# An antibody interface with the CARD11 PDZ domain

The target was the PDZ domain of human caspase recruitment domain-containing protein 11 (CARD11), a scaffold in lymphocyte signalling. The binder was an antibody Fv.

Target sequence: QHTTLNGDSLTSQLTLLGGNARGSFVHSVKPGSLAEKAGLREGHQLLLLEGCIRGERQSVPLDTCTKEEAHWTIQRCSGPVTLHYKVNH

Starting design: VH: QVQLQQSGPRLVRPSQTLSLTCAISGDSINIPGEAWSWIRQSPSRGLEWLGRTYLRSRWNNDYAVSVKSRITVNPDTSRNQFTLQLNSVTPEDTALYYCARDLDPIPPGVLAYWGQGTLVTVSS VL: QSALTQPASVSGSPGQSITISCTGTSSFKIRDTYITWYQQHPDKAPKVLLYYLNRRRSGVSSRFSGSKSGNTASLTISGLQAEDQADYHCSSLDSKRRVVFGGGTKLTVL

This is the structural model for those sequences.
Amino acid sequence: QHTTLNGDSLTSQLTLLGGNARGSFVHSVKPGSLAEKAGLREGHQLLLLEGCIRGERQSVPLDTCTKEEAHWTIQRCSGPVTLHYKVNH
Amino acid sequence: QVQLQQSGPRLVRPSQTLSLTCAISGDSINIPGEAWSWIRQSPSRGLEWLGRTYLRSRWNNDYAVSVKSRITVNPDTSRNQFTLQLNSVTPEDTALYYCARDLDPIPPGVLAYWGQGTLVTVSS
Amino acid sequence: QSALTQPASVSGSPGQSITISCTGTSSFKIRDTYITWYQQHPDKAPKVLLYYLNRRRSGVSSRFSGSKSGNTASLTISGLQAEDQADYHCSSLDSKRRVVFGGGTKLTVL
């Protein structure tokens, strides 16, 4: 699955869990936020981010990075961001 | 856009230390997770990544096995630059040296922004 | 020798498609996430064409594509043009995330 949302302030709307090659997961989503309205929920595994990072559109794999690396990448995005994620049951 | 400008001597005598500087403009070296690398190129060895420095809570280094005992890569945050020191050089260290920054911390090792290159000759 | 093996040279005619291989040695496993391809013209620094196996850097023509089969990554250039004449390097990461380059491939456009 994937969703596109404004990447500005995205780090204030969700927190992450995981890392060290175990993948990055949504730990929490701020109630009422654009991230929640875009369908992001606790437990979703983040796989790929596509977006503009410091003036260049990039594709960033999130499934083998640490949560700190994922946080830096998300923090540095501007404008529209497409997040690809997996719903785990 | 980040730009990298190299400086340093072009002739070094055997057994001495090769020192090069890479000055950064258009961006700050103090961005957590960003990696700043040195690479060299010669006809006989092709491209060789030598090492990098990056900020994760504190400054860290990774070095290629072939030079690990002789290399130091240091950030200089007050001057927005980073340096290469390669000790005990021999003529086999003659190469075109580049500095570079990764595209993004993830995946690491995508060398997207390069300095202009410095041809260093090691000779008596 | 490098842990990544590339052919020393390949050639093709304008309009053709060509493929450059990058194969890990028996002790070096290639991972999709870490494969990068560079183009280098004479007297210039390498520039990134593809990363993450098959993702084109912004501004890179769709004539460049990447793939992998087993322990071999491939760069394919379709619709070959004279300006594609250059050296091509692959890179990957070892188990400590250190960068390893292939030996490079000289592409000649005939």
């Amino acid at each position: 699955q994937h969703t596109t949302l404004n990447g500005d302030s995205l780090t204030s709307q969700l927190t992450l869990l995981g890392g060290n090659a175990r993948g990055s997961f949504v730990h929490s989503v701020k109630p009422g936020s654009l991230a929640e309205k875009a369908g992001l929920r606790e437990g979703h595994q983040l796989l790929l981010l596509e977006g503009c990072i410091r003036g260049e559109r990039q594709s960033v794999p999130l499934d083998t990075c640490t949560k700190e690396e994922a946080h830096w990448t998300i923090q540095r995005c501007s404008g529209p961001v497409t997040l690809h994620y997996k719903v785990n049951h | 856009q980040v730009q990298l400008q190299q400086s340093g001597p072009r002739l070094v005598r055997p057994s001495q230390t090769l020192s090069l500087t890479c000055a950064i403009s258009g961006d700050s070296i103090n961005i957590p997770g960003e990696a700043w690398s040195w690479i060299r190129q010669s006809p006989s060895r092709g491209l060789e990544w030598l090492g990098r420095t990056y900020l994760r809570s504190r400054w860290n280094n990774d070095y290629a096995v072939s030079v690990k005992s002789r290399i130091t890569v240091n950030p200089d945050t007050s001057r927005n630059q980073f340096t290469l020191q390669l000790n005990s050089v021999t003529p086999e260290d003659t190469a075109l040296y580049y500095c570079a920054r990764d595209l993004d911390p993830i995946p690491p090792g995508v060398l997207a922004y390069w300095g202009q290159g410095t041809l260093v000759t090691v000779s008596s | 020798q490098s842990a990544l093996t590339q052919p020393a040279s390949v050639s093709g005619s304008p309009g053709q498609s060509i493929t450059i291989s990058c194969t890990g040695t028996s002790s070096f496993k290639i991972r999709d996430t870490y494969i990068t391809w560079y183009q280098q013209h004479p007297d210039k620094a390498p520039k990134v064409l593809l990363y993450y196996l098959n993702r084109r850097r912004s501004g890179v023509s769709s004539r460049f594509s990447g793939s992998k089969s087993g322990n071999t990554a491939s760069l394919t250039i379709s619709g070959l043009q004279a300006e594609d004449q250059a050296d091509y390097h692959c890179s990957s990461l070892d188990s400590k995330r250190r960068v390893v380059f292939g030996g490079g491939t000289k592409l000649t456009v005939l």

Residues are numbered sequentially along each chain; those marked heavy or light belong to the antibody, and all others to the target. Every structure and change in binding described here was predicted, not measured.

The site combined a helical stretch carrying Glu68, Glu69, Trp72, Thr73 and Arg76 with strand residues including Leu48, Glu56, Gln58, Ser59, Val60 and Pro61. Loops contributed Arg54 and Cys65. Each trial was built on, and compared with, the best design so far.

## The heavy chain at Arg54, Thr73 and Arg76

Trial 1 made heavy D27S, and the modelled interaction got weaker. Heavy Asp27, in CDR-H1, had formed a salt bridge with Arg54. The variant could not be placed reliably on the target, but a neutral serine presumably could not replace that charge pairing.

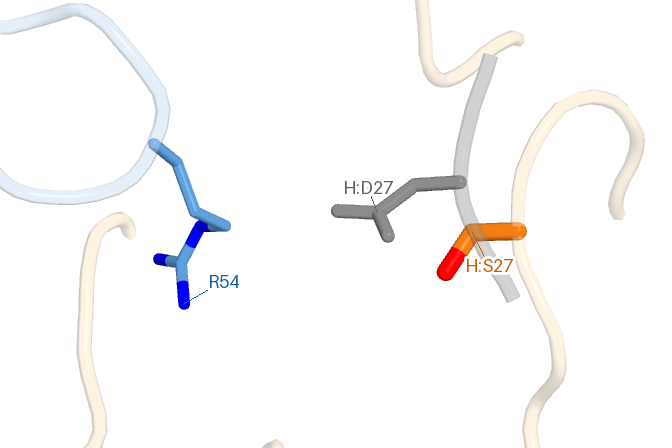
Heavy D27S beside Arg54, with the old side chain in gray, the new one in orange and target residues in blue. Only one of the repeated predictions is pictured each time, with dashes for its possible hydrogen bonds; only those that persist from model to model count as bonds in the text.

In trial 2, heavy D27A + D104K had a strongly negative predicted effect. The substitutions removed both the partner of Arg54 and the CDR-H3 aspartate that hydrogen-bonded to Thr73. No dependable structure emerged. Adding positive charge against an arginine-bearing site may have hurt, although the two effects could not be separated.

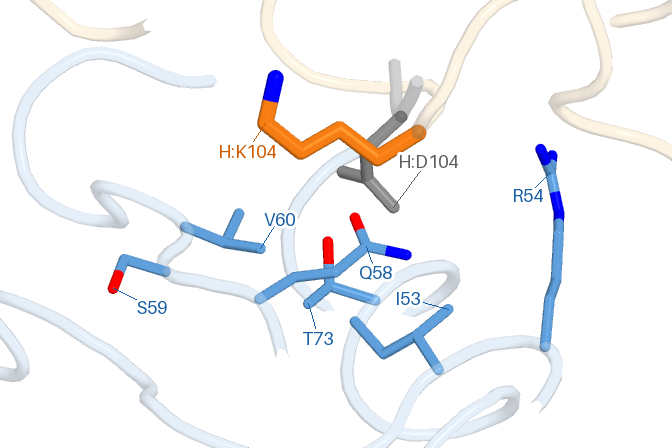
Heavy D104K among Ile53, Arg54, Gln58, Val60 and Thr73.

Heavy E34R, in trial 3, was predicted to be very damaging. Heavy Glu34 of CDR-H1 had rested against Arg54 and formed salt bridges with it and Arg76. The new arginine's position was uncertain, but repulsion from these target arginines was a likely cause.

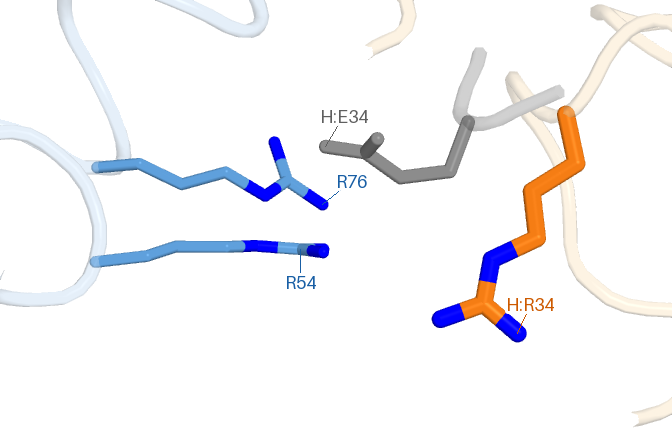
Heavy E34R with Arg54 and Arg76.

Trial 4 introduced heavy D27F, and the modelled interface deteriorated sharply. The charge that paired with Arg54 was again gone, and the complex had no trustworthy arrangement. Since phenylalanine fared worse than serine had, aromatic bulk probably carried an extra cost at this polar spot.

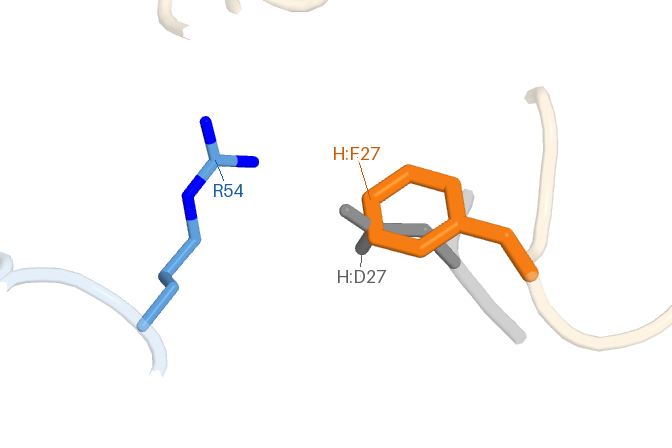
Heavy D27F next to Arg54.

The trial 5 variant, heavy D27L + D104I, was predicted to bind more weakly. Its own contacts were unresolved, but hydrocarbon side chains could supply neither the salt bridge to Arg54 nor the hydrogen bond to Thr73. Losing heavy Asp27 alone might have accounted for the result.

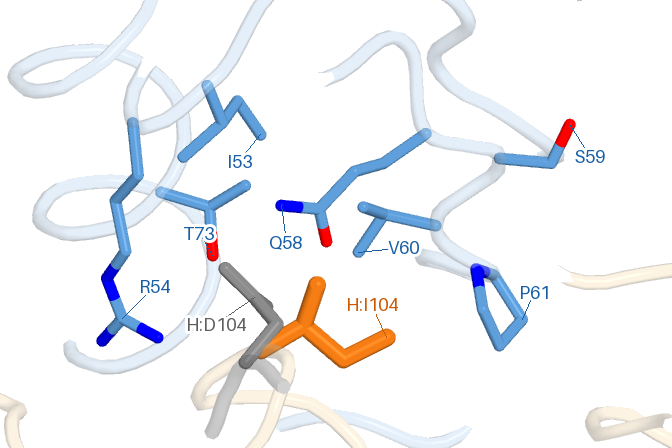
Heavy D104I with Ile53, Gln58, Val60, Pro61 and Thr73.

## Around Trp72

With heavy R56F in trial 6, the modelled interaction became much weaker. Heavy Arg56, in CDR-H2, had lain against Glu69 and Trp72 while forming a salt bridge with Glu69. Arginine offers both a flat packing surface and a charge. Phenylalanine offers only the former, a plausible shortcoming, though its placement remained unclear.

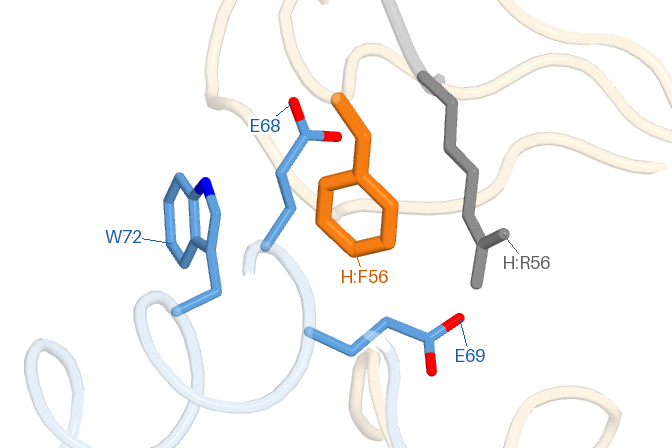
Heavy R56F with Glu68, Glu69 and Trp72.

Trial 7 tested heavy G33I, whose predicted effect was negative. Heavy Gly33 in CDR-H1 had only grazed Trp72, and the variant gave no reliable geometry, so contacts explained little. A branched side chain may have crowded the loop or restricted a backbone shape available to glycine.

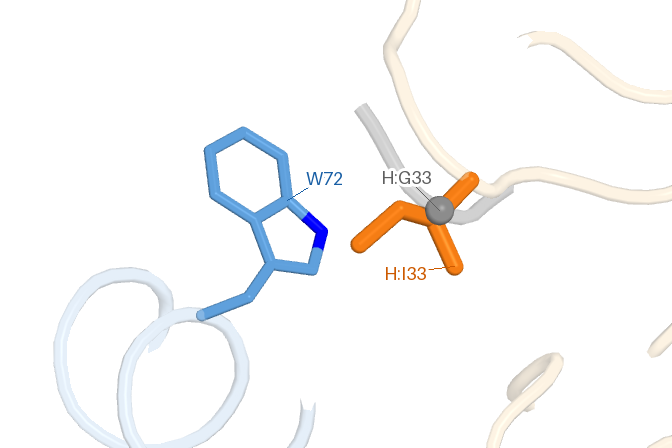
Heavy G33I beside Trp72.

Heavy P32A was predicted to be damaging in trial 8. This CDR-H1 proline had packed against Trp72, with its backbone hydrogen-bonded to Arg76. Alanine could not be located with confidence; being smaller and more flexible, it may have compromised both interactions.

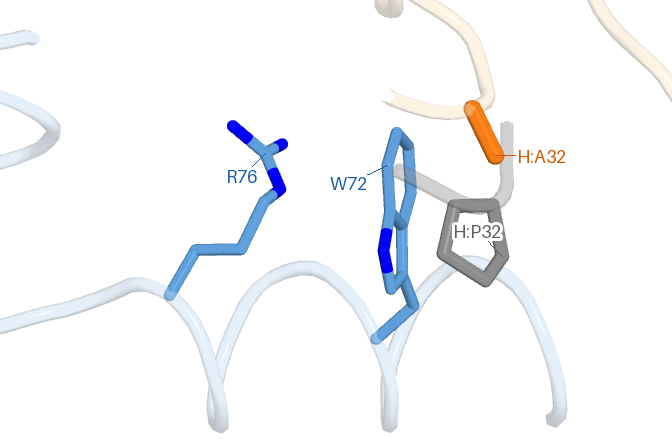
Heavy P32A with Trp72 and Arg76.

## Along the strand and the Arg54 loop

In trial 9, light T33Y made the modelled interface deteriorate greatly. Light Thr33, in CDR-L1, had sat against Pro61. No firm binding mode was found for the variant, but tyrosine's ring was perhaps too large for the space threonine had filled.

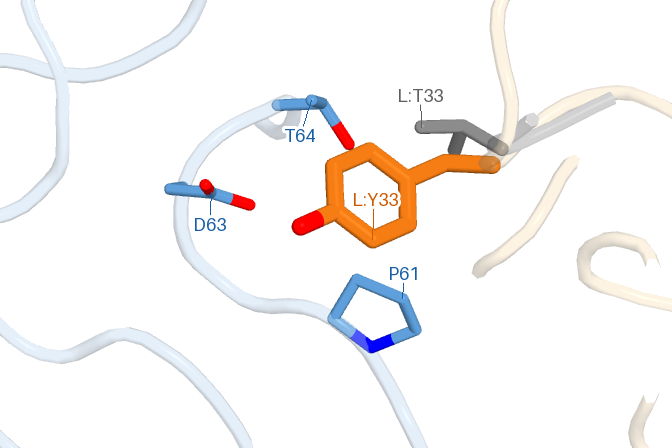
Light T33Y with Pro61, Asp63 and Thr64.

Trial 10, heavy L103T, gave a design predicted to bind far more weakly. Heavy Leu103 of CDR-H3 had leaned on Gln58, showing that a polar residue can also provide packing surface. The shorter, more polar threonine probably covered it less well, although the new contacts were undetermined.

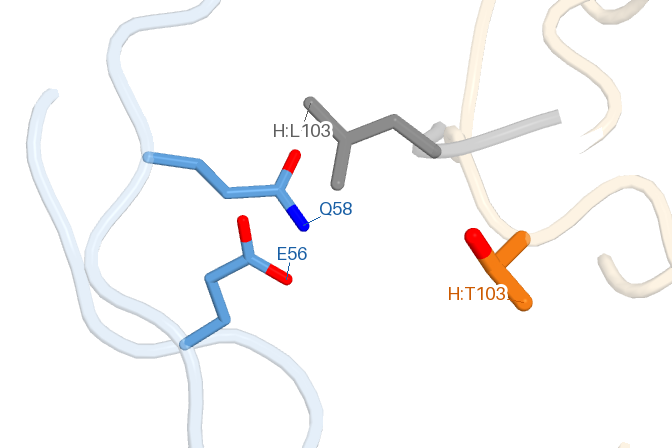
Heavy L103T beside Glu56 and Gln58.

Heavy I31K, in trial 11, weakened the modelled interaction. Heavy Ile31 of CDR-H1 had made only glancing contact with Arg54 and Arg76. The variant's orientation was uncertain, but the result again suggested that added positive charge was unwelcome near these arginines.

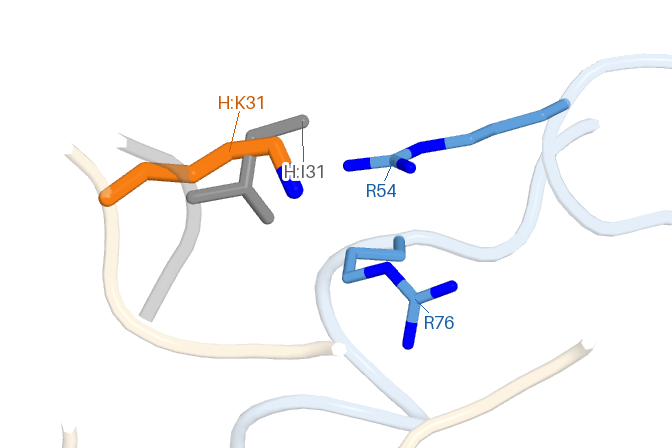
Heavy I31K with Arg54 and Arg76.

## CDR-H1 and CDR-H3 at Arg54 and Gln58

Trial 12 combined heavy E34Q + D104T, and the modelled interface improved. Heavy Gln34 hydrogen-bonded to Arg54, replacing the glutamate's packing and its salt bridges to Arg54 and Arg76. Heavy Thr104 gave up the hydrogen bond to Thr73 and merely brushed Gln58 and Val60, while heavy Ile31 settled against Arg54.

These contacts did not readily explain the gain. Stripping water from carboxylates is costly, so neutral side chains may have been cheaper to bury. Neither substitution could be credited alone, and both were carried forward.

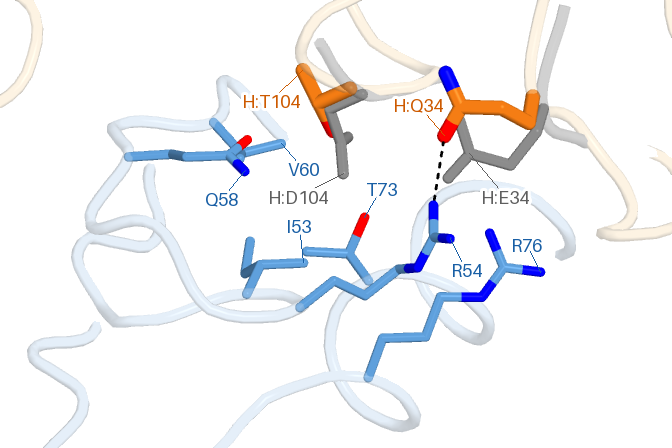
Heavy E34Q + D104T with Arg54, Gln58, Val60, Thr73 and Arg76.

For heavy D27Y + I31Q in trial 13, the predicted effect was strongly negative. Both original residues had engaged Arg54, heavy Asp27 by a salt bridge and heavy Ile31 by packing. No convincing complex was obtained, and the blame could not be divided, but the result echoed that of phenylalanine at heavy position 27.

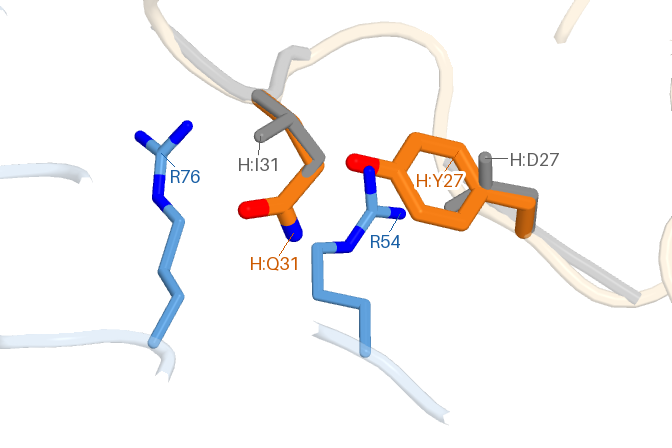
Heavy D27Y + I31Q, laid onto the earlier design's pose, with Arg54 and Arg76.

In trial 14, heavy T104S was predicted to be advantageous. Where threonine had only skimmed Gln58 and Val60, serine formed a hydrogen bond with Gln58. Heavy Pro105 also gained packing against Trp72, while light Tyr51 lost its packing against Ser59. Removing the methyl group probably let the hydroxyl turn toward a partner. Heavy Ser104 joined the best design so far.

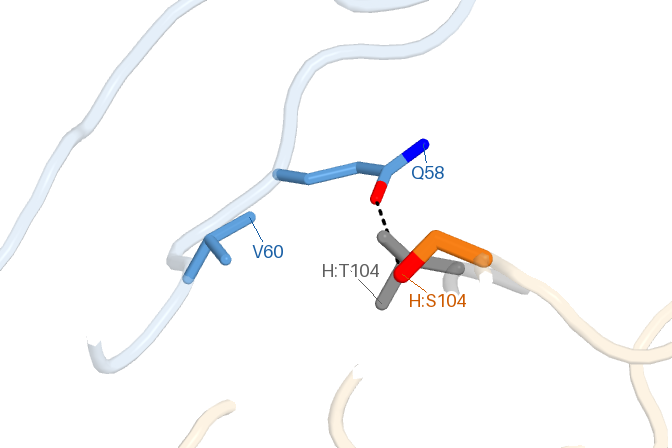
Heavy T104S with Gln58 and Val60.

## The surfaces around Leu48 and Val60

Light R55F, in trial 15, made the modelled interaction stronger. Light Arg55 of CDR-L2 had formed a salt bridge with Glu50 in the starting design, but by this stage it only rested on Ser59. Phenylalanine preserved that contact and also reached Leu48. A nonpolar ring beside leucine apparently served better than an unpaired charge, and the substitution was kept.

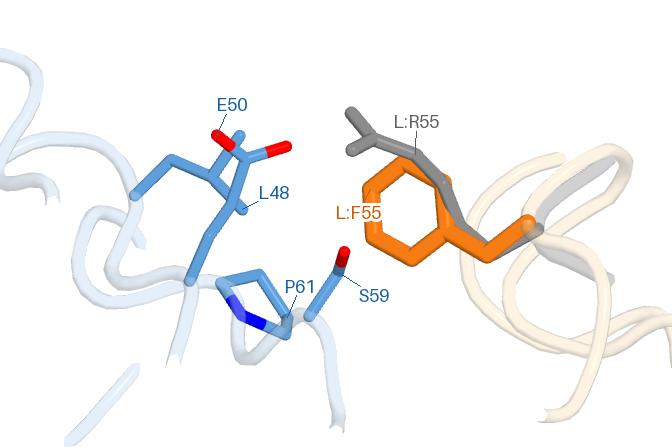
Light R55F with Leu48, Glu50, Ser59 and Pro61.

Trial 16 made heavy I106F + P108S, and the design was predicted to bind more tightly. In CDR-H3, heavy Phe106 retained isoleucine's packing against Val60, Cys65 and Glu69 and extended it to Trp72. Neither proline nor serine at heavy position 108 touched the target consistently.

Elsewhere, heavy Arg56 left Glu69 for a salt bridge with Glu68, and heavy Pro105 lost its packing against Trp72. Heavy Ile31 came to rest on Arg76, and heavy Leu103 gained a backbone hydrogen bond to Gln58. The larger aromatic surface was a plausible source of the gain, but a change in loop flexibility could also have contributed. Both substitutions were retained.

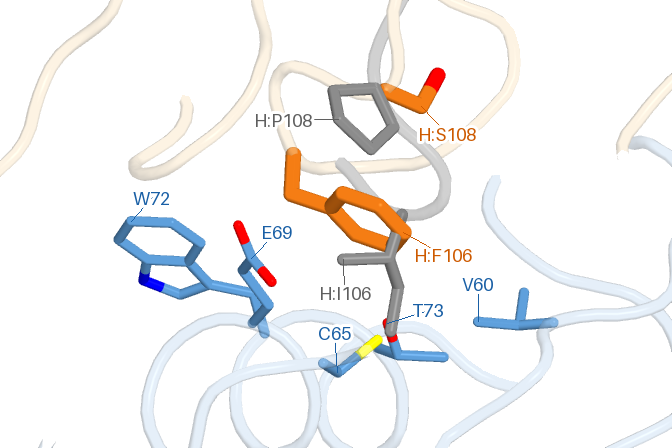
Heavy I106F + P108S, with the old binder laid onto the new pose, beside Val60, Cys65, Glu69, Trp72 and Thr73.

## The interface as a whole

The best design overall came from trial 16 and carried heavy E34Q + D104S + I106F + P108S with light R55F. It was predicted to bind far more tightly than the starting design, and its interface was modelled with confidence.

Final design: VH: QVQLQQSGPRLVRPSQTLSLTCAISGDSINIPGQAWSWIRQSPSRGLEWLGRTYLRSRWNNDYAVSVKSRITVNPDTSRNQFTLQLNSVTPEDTALYYCARDLSPFPSGVLAYWGQGTLVTVSS VL: QSALTQPASVSGSPGQSITISCTGTSSFKIRDTYITWYQQHPDKAPKVLLYYLNFRRSGVSSRFSGSKSGNTASLTISGLQAEDQADYHCSSLDSKRRVVFGGGTKLTVL

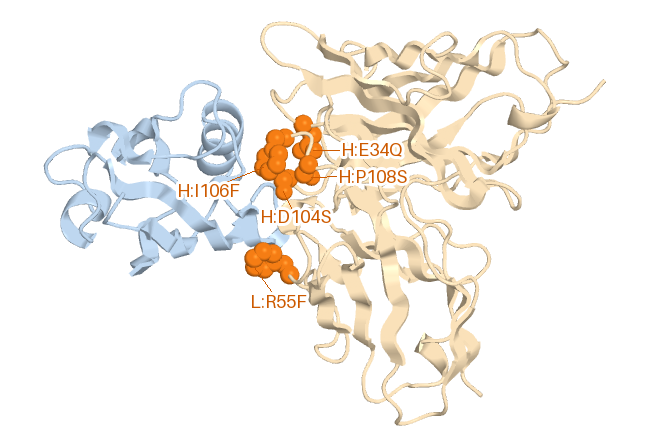
The whole final complex, with the target in pale blue, the binder in pale orange and side chains that differ from the start as orange spheres.

Around Arg54 and Arg76, the predictions favored an acidic heavy Asp27 and a nonpolar heavy Ile31. Neutral, polar heavy Gln34 also suited this region, though it was only introduced alongside another substitution. Near Trp72, they favored a rigid heavy Pro32, a minimal heavy Gly33 and a positive heavy Arg56 able to reach the helix's glutamates.

At Gln58, the preferred partners were heavy Leu103 for packing and a small hydroxyl, heavy Ser104, for hydrogen bonding. Aromatic rings were favored where they extended nonpolar contact: light Phe55 against Leu48 and, in combination with heavy Ser108, heavy Phe106 against Val60 and Trp72.

The predictions argued against removing the acid at heavy 27, adding positive charge at heavy 31 or 34, and shrinking heavy Pro32 or Leu103. They also disfavored bulk at heavy 33 and aromatic rings at heavy 27, heavy 56 or light 33.